The target is ribonuclease VapC from bacteria, the toxin half of a toxin–antitoxin pair. The binder is a minibinder of 67 residues.

Target sequence: MPKTLLDTDILSEYLKGHDRNVIRRAADYARRHGVFTFTSVTVHEIAYGLELKDAPAQLQKALLWLNQNEEITPTAADYLQAATIKATARKQGSIVELPDCLIAAVAIRLGLPLATGNTEDFQAIQRTAVALHIENWRNP
Starting design: RDYFDDDDPDDIFLIMQAFQIILHRGPLDGSAVRRFRDLLEQNGVTDPETIRRAVALFRDALEDLRR

Backbone model:
């Protein structure tokens, strides 16, 4: 199993235990690689959710855990590519939001497959003719 | 997107950390579940129901890895 960029959905689903296929693939990945790889978008989304809950002790624990993994900071070039992806998808009739476009841009730049449990938005991104490889970890 | 709700265990990030450590760094033999539980307790996870649920998920992950 190669190095893989994980979206926030996969990290959340792994711990909640709601999807057996996600759990199995995340566990195999952790066994082989030891740490997860994700973008600063994931850090933002986790921190935002915990700020909404007014959970500062849990936020501190989350940030400590996230710091033990591999965080990829998007570049200015990733934002520009994300803009192109978002506009192209819109012209094709799909609305995709900046977080997903940015994650896709990072995955393309690094040549990493993207693991997600929600493929619909990323399939719309693939249709913009970008070199994005998706692994749907909800699949058997 | 809101990835956390009121049902999430208080210690979710400590549990994720323990999963990674035990799955990556040790033998995945009969001692793995005990080592996982011990690591949770060493890091201050004390609620018995939280530990039971985390251990059940860890056992499921070990079983799935053997397939």
């Amino acid at each position: 199993m190669p190095k893989t960029l994980l979206d926030t959905d996969i990290l959340s689903e792994y711990l909640k235990g709601h999807d057996r296929n996600v759990i199995r693939r995340a566990a195999d990945y952790a066994r082989r690689h030891g740490v997860f790889t994700f973008t600063s978008v994931t850090v933002h989304e986790i921190a935002y959710g915990l700020e909404l809950k007014d959970a500062p002790a849990q936020l501190q624990k989350a940030l400590l855990w996230l710091n033990q993994n591999e965080e990829i900071t998007p570049t200015a070039a990733d934002y520009l590519q994300a803009a192109t992806i978002k506009a192209t998808a819109r012209k094709q009739g799909s609305i995709v939001e900046l977080p997903d476009c940015l994650i896709a841009a990072v995955a393309i730049r690094l040549g990493l497959p993207l693991a997600t449990g929600n493929t619909e938005d990323f399939q719309a991104i693939q249709r913009t003719a970008v070199a994005l490889h998706i692994e749907n970890w909800r699949n058997p | 997107r809101d990835y956390f709700d009121d049902d999430d265990p208080d210690d979710i990030f400590l549990i994720m950390q323990a999963f990674q450590i035990i799955l990556h760094r040790g033998p995945l033999d009969g001692s793995a579940v005990r080592r996982f539980r011990d690591l949770l307790e060493q890091n201050g996870v004390t609620d018995p129901e939280t530990i039971r649920r985390a251990v059940a998920l860890f056992r499921d992950a070990l079983e799935d890895l053997r397939r």

Every structure described here is modelled, and every verdict on binding, however plausible, is a computed prediction rather than a measurement.

The starting design meets the target with three stretches of chain. Its N-terminal loop lies along the target's T8, S12, E45, I46 and K53, with Y3 and F4 making most of the contact. Its first helix runs over the target's Y14, L15 and W65 towards G34, presenting I12, F13, M16, Q17, Q20, L23 and H24. Its third helix adds D64 and L65 beside the target's R20, R24, A27 and D28. The surface is mixed: greasy patches and aromatic rings sit among many lysines and arginines. Each variant below is built on the best design so far, the incumbent, which at the outset is the starting design.

The D10Y + Q20N variant changes a loop residue and a helix residue. D10 only grazes the target's Q58. Q20 is far busier: its side chain hydrogen-bonds to the backbone of G34 and to W65 and N69, and lies against F36. The variant has been scored against the incumbent, and its predicted binding is judged worse, so the incumbent stays. Y10 now rests on Q58, but N20 gives up the bonds to G34, W65 and N69, gaining one to Y14 and contact with A30. Asparagine is shorter than glutamine, which probably costs it that reach, though the pair cannot be separated.

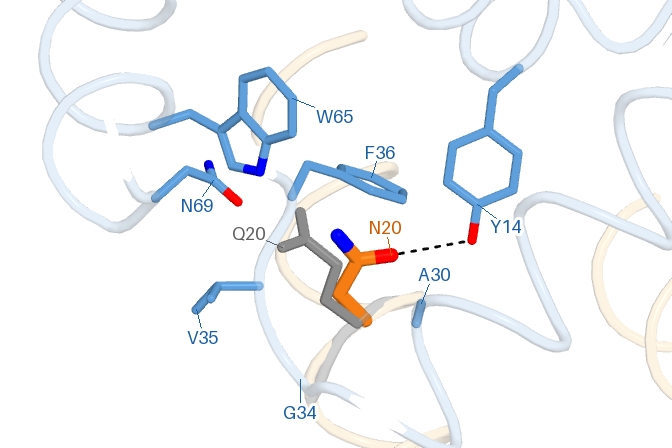
Q20N in close-up, old side chain gray and new one orange, with the target's Y14, A30, G34, V35, F36, W65 and N69 in blue. These views use one predicted model apiece and draw its polar contacts as dashes; a bond that most other predictions lack is treated as absent in the text.

Let's talk about D2E + I12D. D2, in the loop, has no steady partner on the target, while I12, at the start of the first helix, sits against the target's L15. The pair is predicted to hurt binding, and the incumbent is kept. E2 finds contact with L52, and D12 still touches L15. Elsewhere, L23 gains a backbone hydrogen bond to R31, Y3 loses its own to K16, and F13 loses touch with Q58. A likely factor is the charge on D12, poorly matched to a greasy leucine.

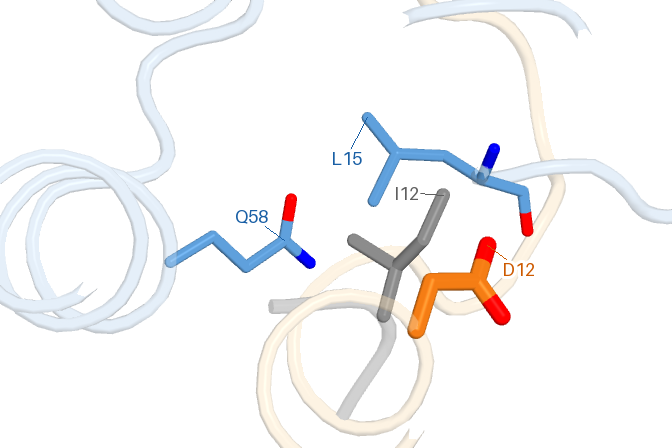
I12D in close-up, with the target's L15 and Q58.

L65F works on the third helix, where L65 nestles against the target's A27 and D28. The change probably impairs binding, by the model's estimate, and is not carried forward. F65 keeps both contacts and adds R31, so the contact list looks fuller, not poorer. It does not explain the result; the most one can suggest is that the larger ring fits less comfortably.

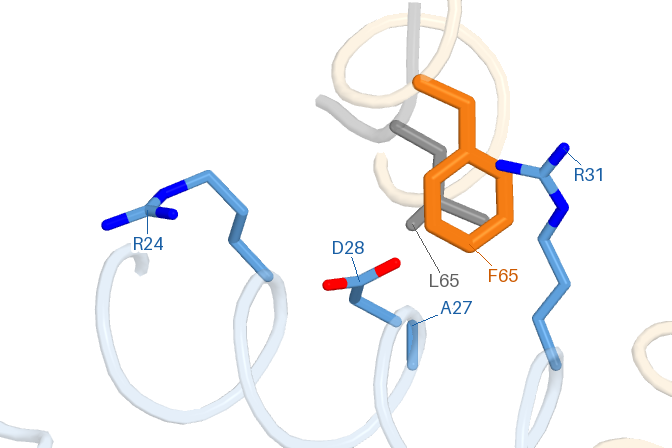
L65F in close-up, with the target's R24, A27, D28 and R31.

M16R + D64E touches two helices. M16 lies against the target's Y14, L15 and W65; D64 forms a salt bridge with R20 and also contacts R24. Benchmarked against the incumbent, this variant ranks higher for predicted binding and becomes the new incumbent, both changes included. R16 leaves W65 but hydrogen-bonds through its side chain to the backbone of Y14 and L15, and through its own backbone to Y14. E64 keeps the salt bridge and the contact with R24. The loop shifts too: D5 gains a salt bridge with K16 and a hydrogen bond to H18 but loses its backbone bond to K53, and Y3 loses its contact with D9 and its backbone bond to K16. Arginine's long polar side chain plausibly helps by reaching exposed backbone, but the two changes arrive together and neither can yet claim the gain.

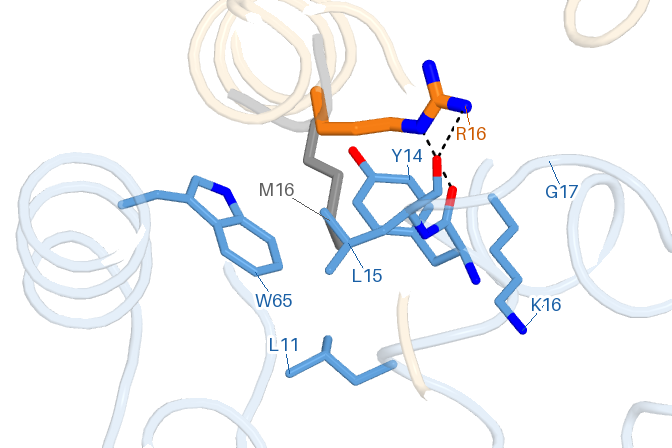
M16R in close-up, with the target's L11, Y14, L15, K16, G17 and W65.

The L28G variant alters the loop after the first helix, where L28 covers part of the target's R31. It has been scored against the incumbent, and its predicted binding is judged far worse; the incumbent stands. The model no longer settles on a reliable placement, so there are no new contacts to read. Glycine has no side chain to cover R31 and makes a loop more flexible, and either could contribute.

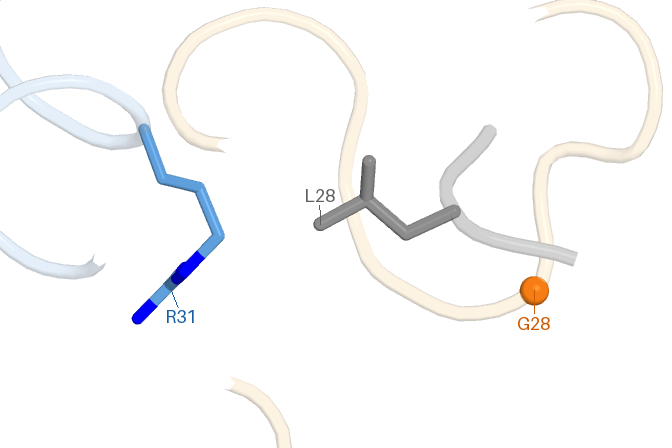
L28G in close-up, laid onto the earlier design's pose, with the target's R31.

Let's talk about I12V, a trim of one carbon at the residue that meets the target's L15. It leaves predicted binding about the same, and the incumbent is retained. V12 still rests on L15, while nearby Q17 loses its hydrogen bond to W65 and its contact with Q68. Valine is nearly as greasy as isoleucine, which probably explains why so little changes.

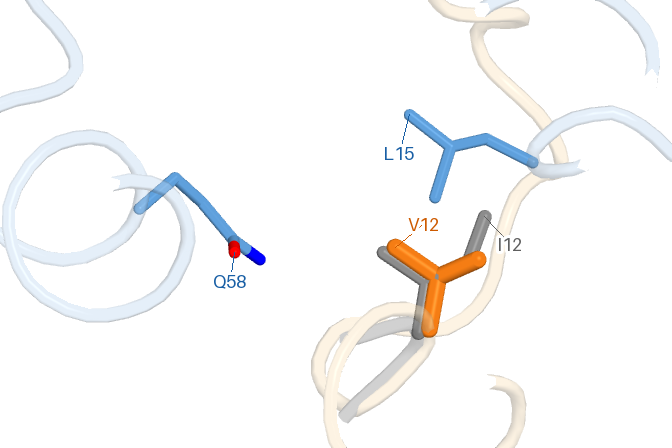
I12V in close-up, with the target's L15 and Q58.

H24S sits near the end of the first helix. H24 hydrogen-bonds through its side chain to the backbone of the target's A30 and R31, and lies against H33 and G34. The change probably impairs binding, on the computed ranking, and is dropped. S24 merely skims A30, R31 and G34, without a steady hydrogen bond. Further off, Q20 loses its hydrogen bond and contact with Y14, and D5 its contact with K16. Serine is polar but small, so it likely falls short of what histidine reaches.

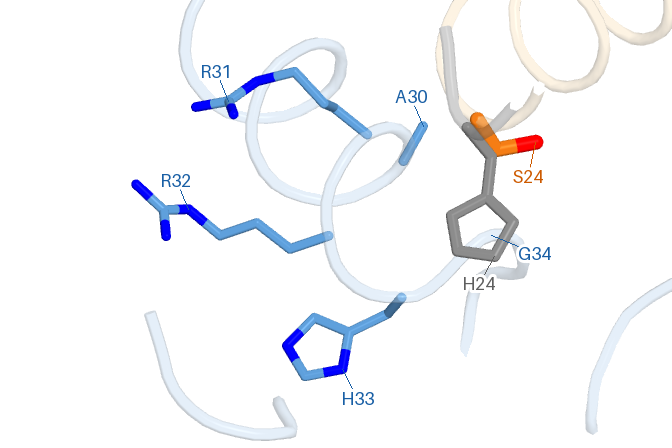
H24S in close-up, with the target's A30, R31, R32, H33 and G34.

R1H changes the first residue of the chain. In the incumbent, R1 hovers near the target's D9 and N118 without a firm hold on either. Benchmarked against the incumbent, the variant ranks about equally for predicted binding, and the change is not adopted. H1 has no lasting contact at all. Since R1 contributes little in this pose, there is probably little to lose.

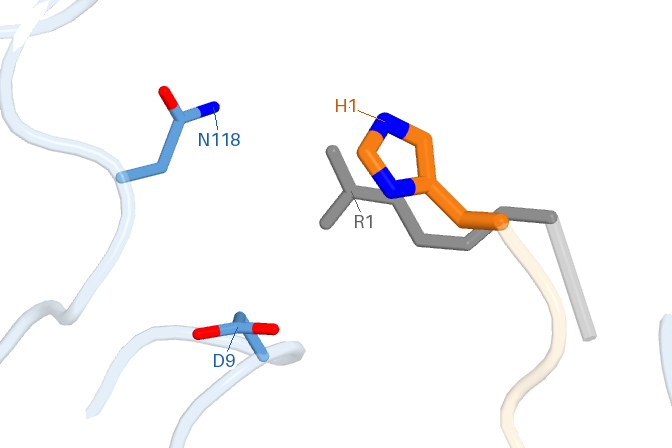
R1H in close-up, with the target's D9 and N118.

The D2Q + F4I variant reworks the loop. D2 makes a backbone hydrogen bond to the target's K16, and F4 fills a space among L15, I46, L50 and K53. The variant has been scored against the incumbent, and its predicted binding is judged about equivalent; the incumbent remains. I4 keeps only L50 as a packing partner but gains a backbone hydrogen bond to K53, which Q2 just brushes. D5 loses its contact with K16 and its bond to H18, and the binder's R67 drifts towards the target's like-charged R20. Isoleucine is still greasy, which may be enough here, but the paired changes could also be offsetting each other.

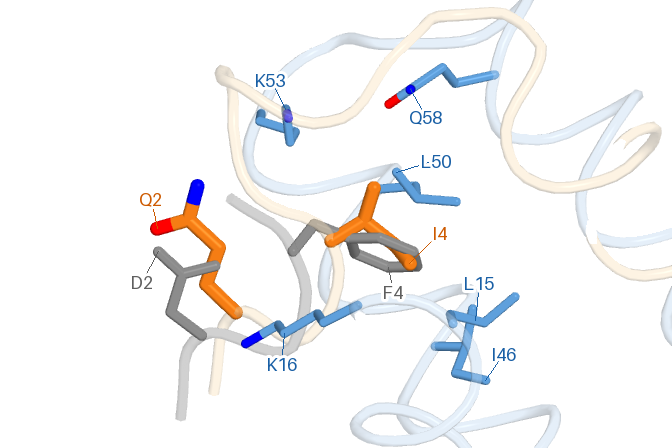
F4I and D2Q in close-up, with the target's L15, K16, I46, L50, K53 and Q58.

Let's talk about Y3F + R16M. Y3 touches the target's T8, S12 and E45 and makes a backbone hydrogen bond to S12; R16 holds the backbone of Y14 and L15. Together the changes leave predicted binding about the same, and neither is carried forward. F3 keeps the bond to S12 and trades E45 for L11 and I46. M16 gives up the hydrogen bonds and turns to L11, L15 and W65. F13 swaps L15 for I46 and L50, while D5 loses its contact with K16 and its bond to H18. Greasy contact has apparently replaced polar contact at little net cost, though the pair hides what each change does alone.

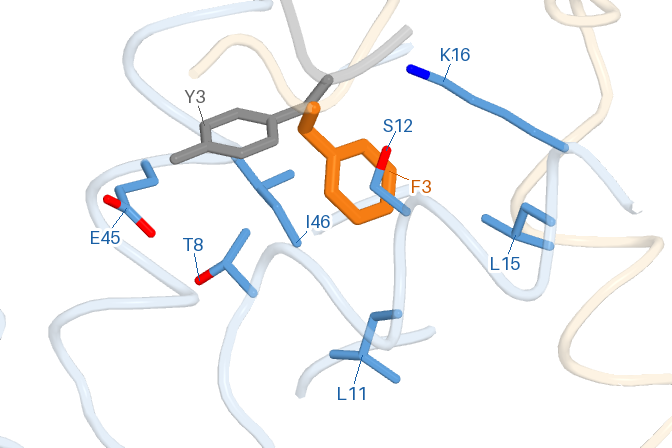
Y3F in close-up, with the target's T8, L11, S12, L15, K16, E45 and I46.

F13K + Q20Y strikes two central positions of the first helix. F13 is buried among the target's L15, Q58, K61, A62 and W65. Q20 hydrogen-bonds to Y14, W65, N69 and the backbone of G34, and lies against Y14 and F36. The variant probably impairs binding severely, according to the prediction, and the incumbent holds. No dependable pose emerges, so no new contacts can be described. Lysine places a positive charge where a greasy ring sat, close to the target's own K61, a likely problem; the share due to Y20 is unknown.

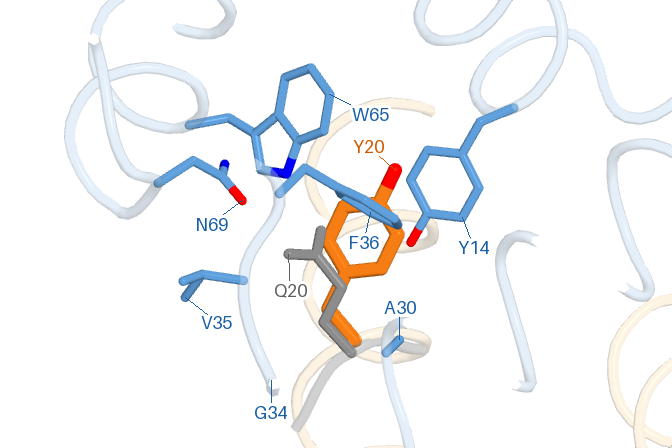
Q20Y in close-up, laid onto the earlier design's pose, with the target's Y14, A30, G34, V35, F36, W65 and N69.

D10H + F13L revisits the same ring with a milder substitution. D10 makes a backbone hydrogen bond to the target's Q58, and F13 sits as before. Benchmarked against the incumbent, the variant ranks far lower for predicted binding and is set aside. H10 only skirts K61. L13 still meets L15, K61, A62 and W65 but not Q58, which F4 now touches, and Q20 loses Y14. Leucine is greasy but lacks the aromatic ring, a plausible part of the loss; even so, the surviving contacts do not account for so large a fall.

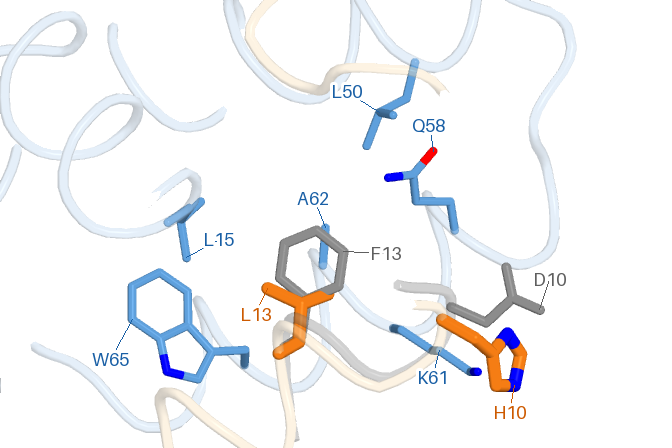
F13L and D10H in close-up, with the target's L15, L50, Q58, K61, A62 and W65.

The F13M + Q17W variant pairs that position with its neighbor along the helix. Q17 hydrogen-bonds to the target's W65 and lies against W65 and Q68. The variant has been scored against the incumbent, and its predicted binding is judged far worse, so nothing is carried forward. The model again finds no trustworthy pose. Methionine is greasy but not aromatic, and tryptophan is much bulkier than glutamine; either may be to blame.

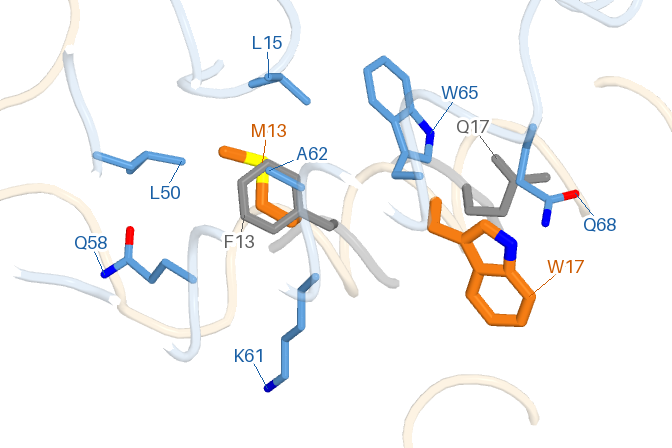
F13M and Q17W in close-up, with the target's L15, L50, Q58, K61, A62, W65 and Q68.

Let's talk about Q20E, made alone. Q20 still has its hydrogen bonds to the target's Y14, W65, N69 and the backbone of G34. The change is predicted to hurt binding badly, and the incumbent stays. No reliable placement survives. Glutamate is almost the same size as glutamine, so the likely culprit is the negative charge that replaces a neutral amide.

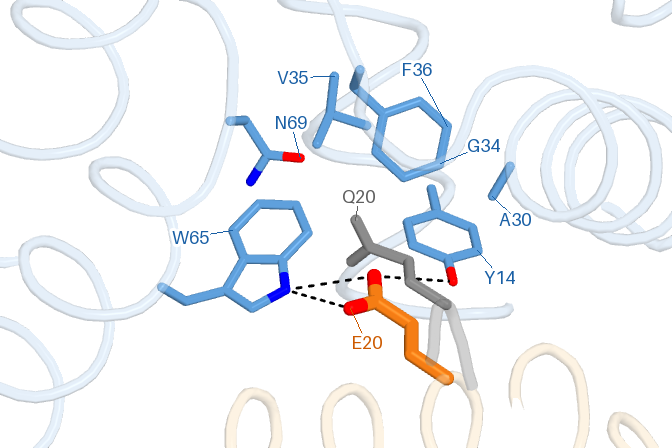
Q20E in close-up, with the target's Y14, A30, G34, V35, F36, W65 and N69.

E64D shortens the acid on the third helix by one carbon. E64 forms a salt bridge with the target's R20 and touches R24. The change probably improves binding, in the model's judgment, and the variant becomes the new incumbent. D64 shows the same salt bridge and the same contact with R24, so the contacts do not explain the gain. The shorter acid may simply suit the spacing better.

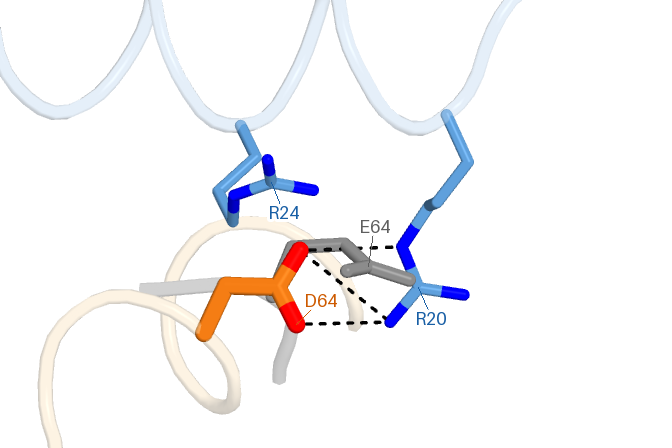
E64D in close-up, with the target's R20 and R24.

L23F + D60N pairs a greasy position on the first helix with an acidic one on the third. L23 rests on the target's A27; D60 contacts R20 and forms a salt bridge with it. Benchmarked against the incumbent, the variant ranks about equally for predicted binding, and the incumbent is kept. F23 still rests on A27, and N60 touches R20 without the salt bridge. D6 gains a salt bridge with K53, F19 reaches I23, and Q20 reaches A30. These gains may offset the lost charge pairing, and D64 remains available to R20.

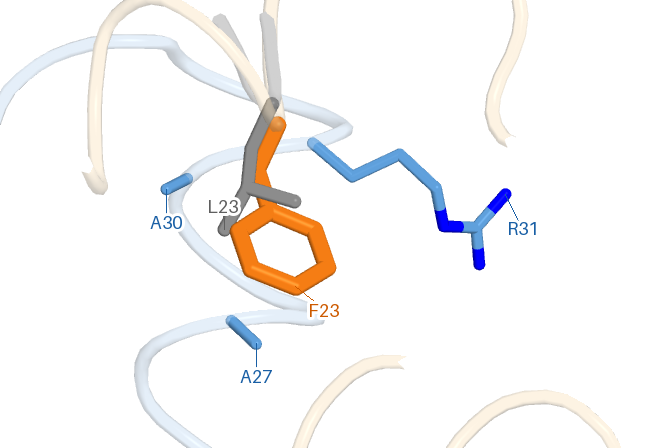
L23F in close-up, with the target's A27, A30 and R31.

The best design overall is the E64D variant. Because that change restores the original D64, the design differs from the start only by M16R, and it is predicted to bind better than the start.

Final design: RDYFDDDDPDDIFLIRQAFQIILHRGPLDGSAVRRFRDLLEQNGVTDPETIRRAVALFRDALEDLRR

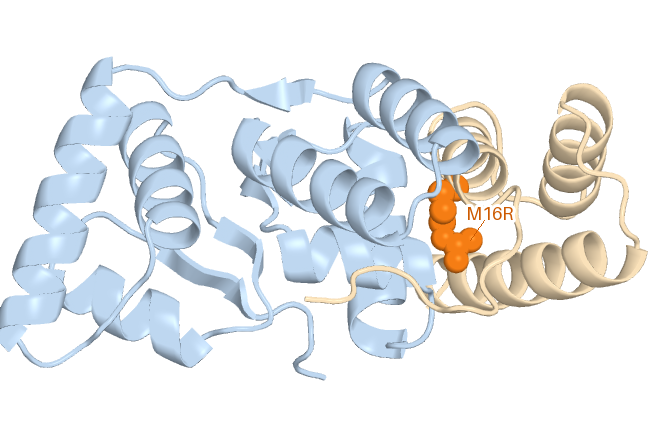
The whole final complex, target pale blue and binder pale orange, with the side chain that differs from the start as orange spheres.

What the predictions favor is a first helix that is greasy at one end and precisely polar at the other. Position 13 wants a phenylalanine against the target's L15, A62 and W65: lysine, leucine and methionine all fare far worse, though each comes with a second change. Position 20 wants a neutral glutamine; glutamate alone is ruinous, and asparagine and tyrosine fail in company. Position 24 favors histidine over serine, to reach the backbone of A30 and R31. Position 12 tolerates valine as well as isoleucine, while aspartate there belongs to a losing pair.

At position 16, arginine is the one lasting gain, reaching the backbone of Y14 and L15, yet methionine combined with Y3F ranks level, so the advantage may depend on its surroundings. Leucine is favored over glycine at position 28 and over phenylalanine at position 65. Beside the target's R20, an acid at position 64 fits the charge, with aspartate preferred to glutamate; the salt bridge from D60 seems less critical, given the level result with L23F. The chain's first residue matters little, and the loop around positions 2 to 4 accepts some substitutions. The main things to avoid are charge in the greasy contacts, a charged replacement for Q20, and the loss of the side chain that covers R31.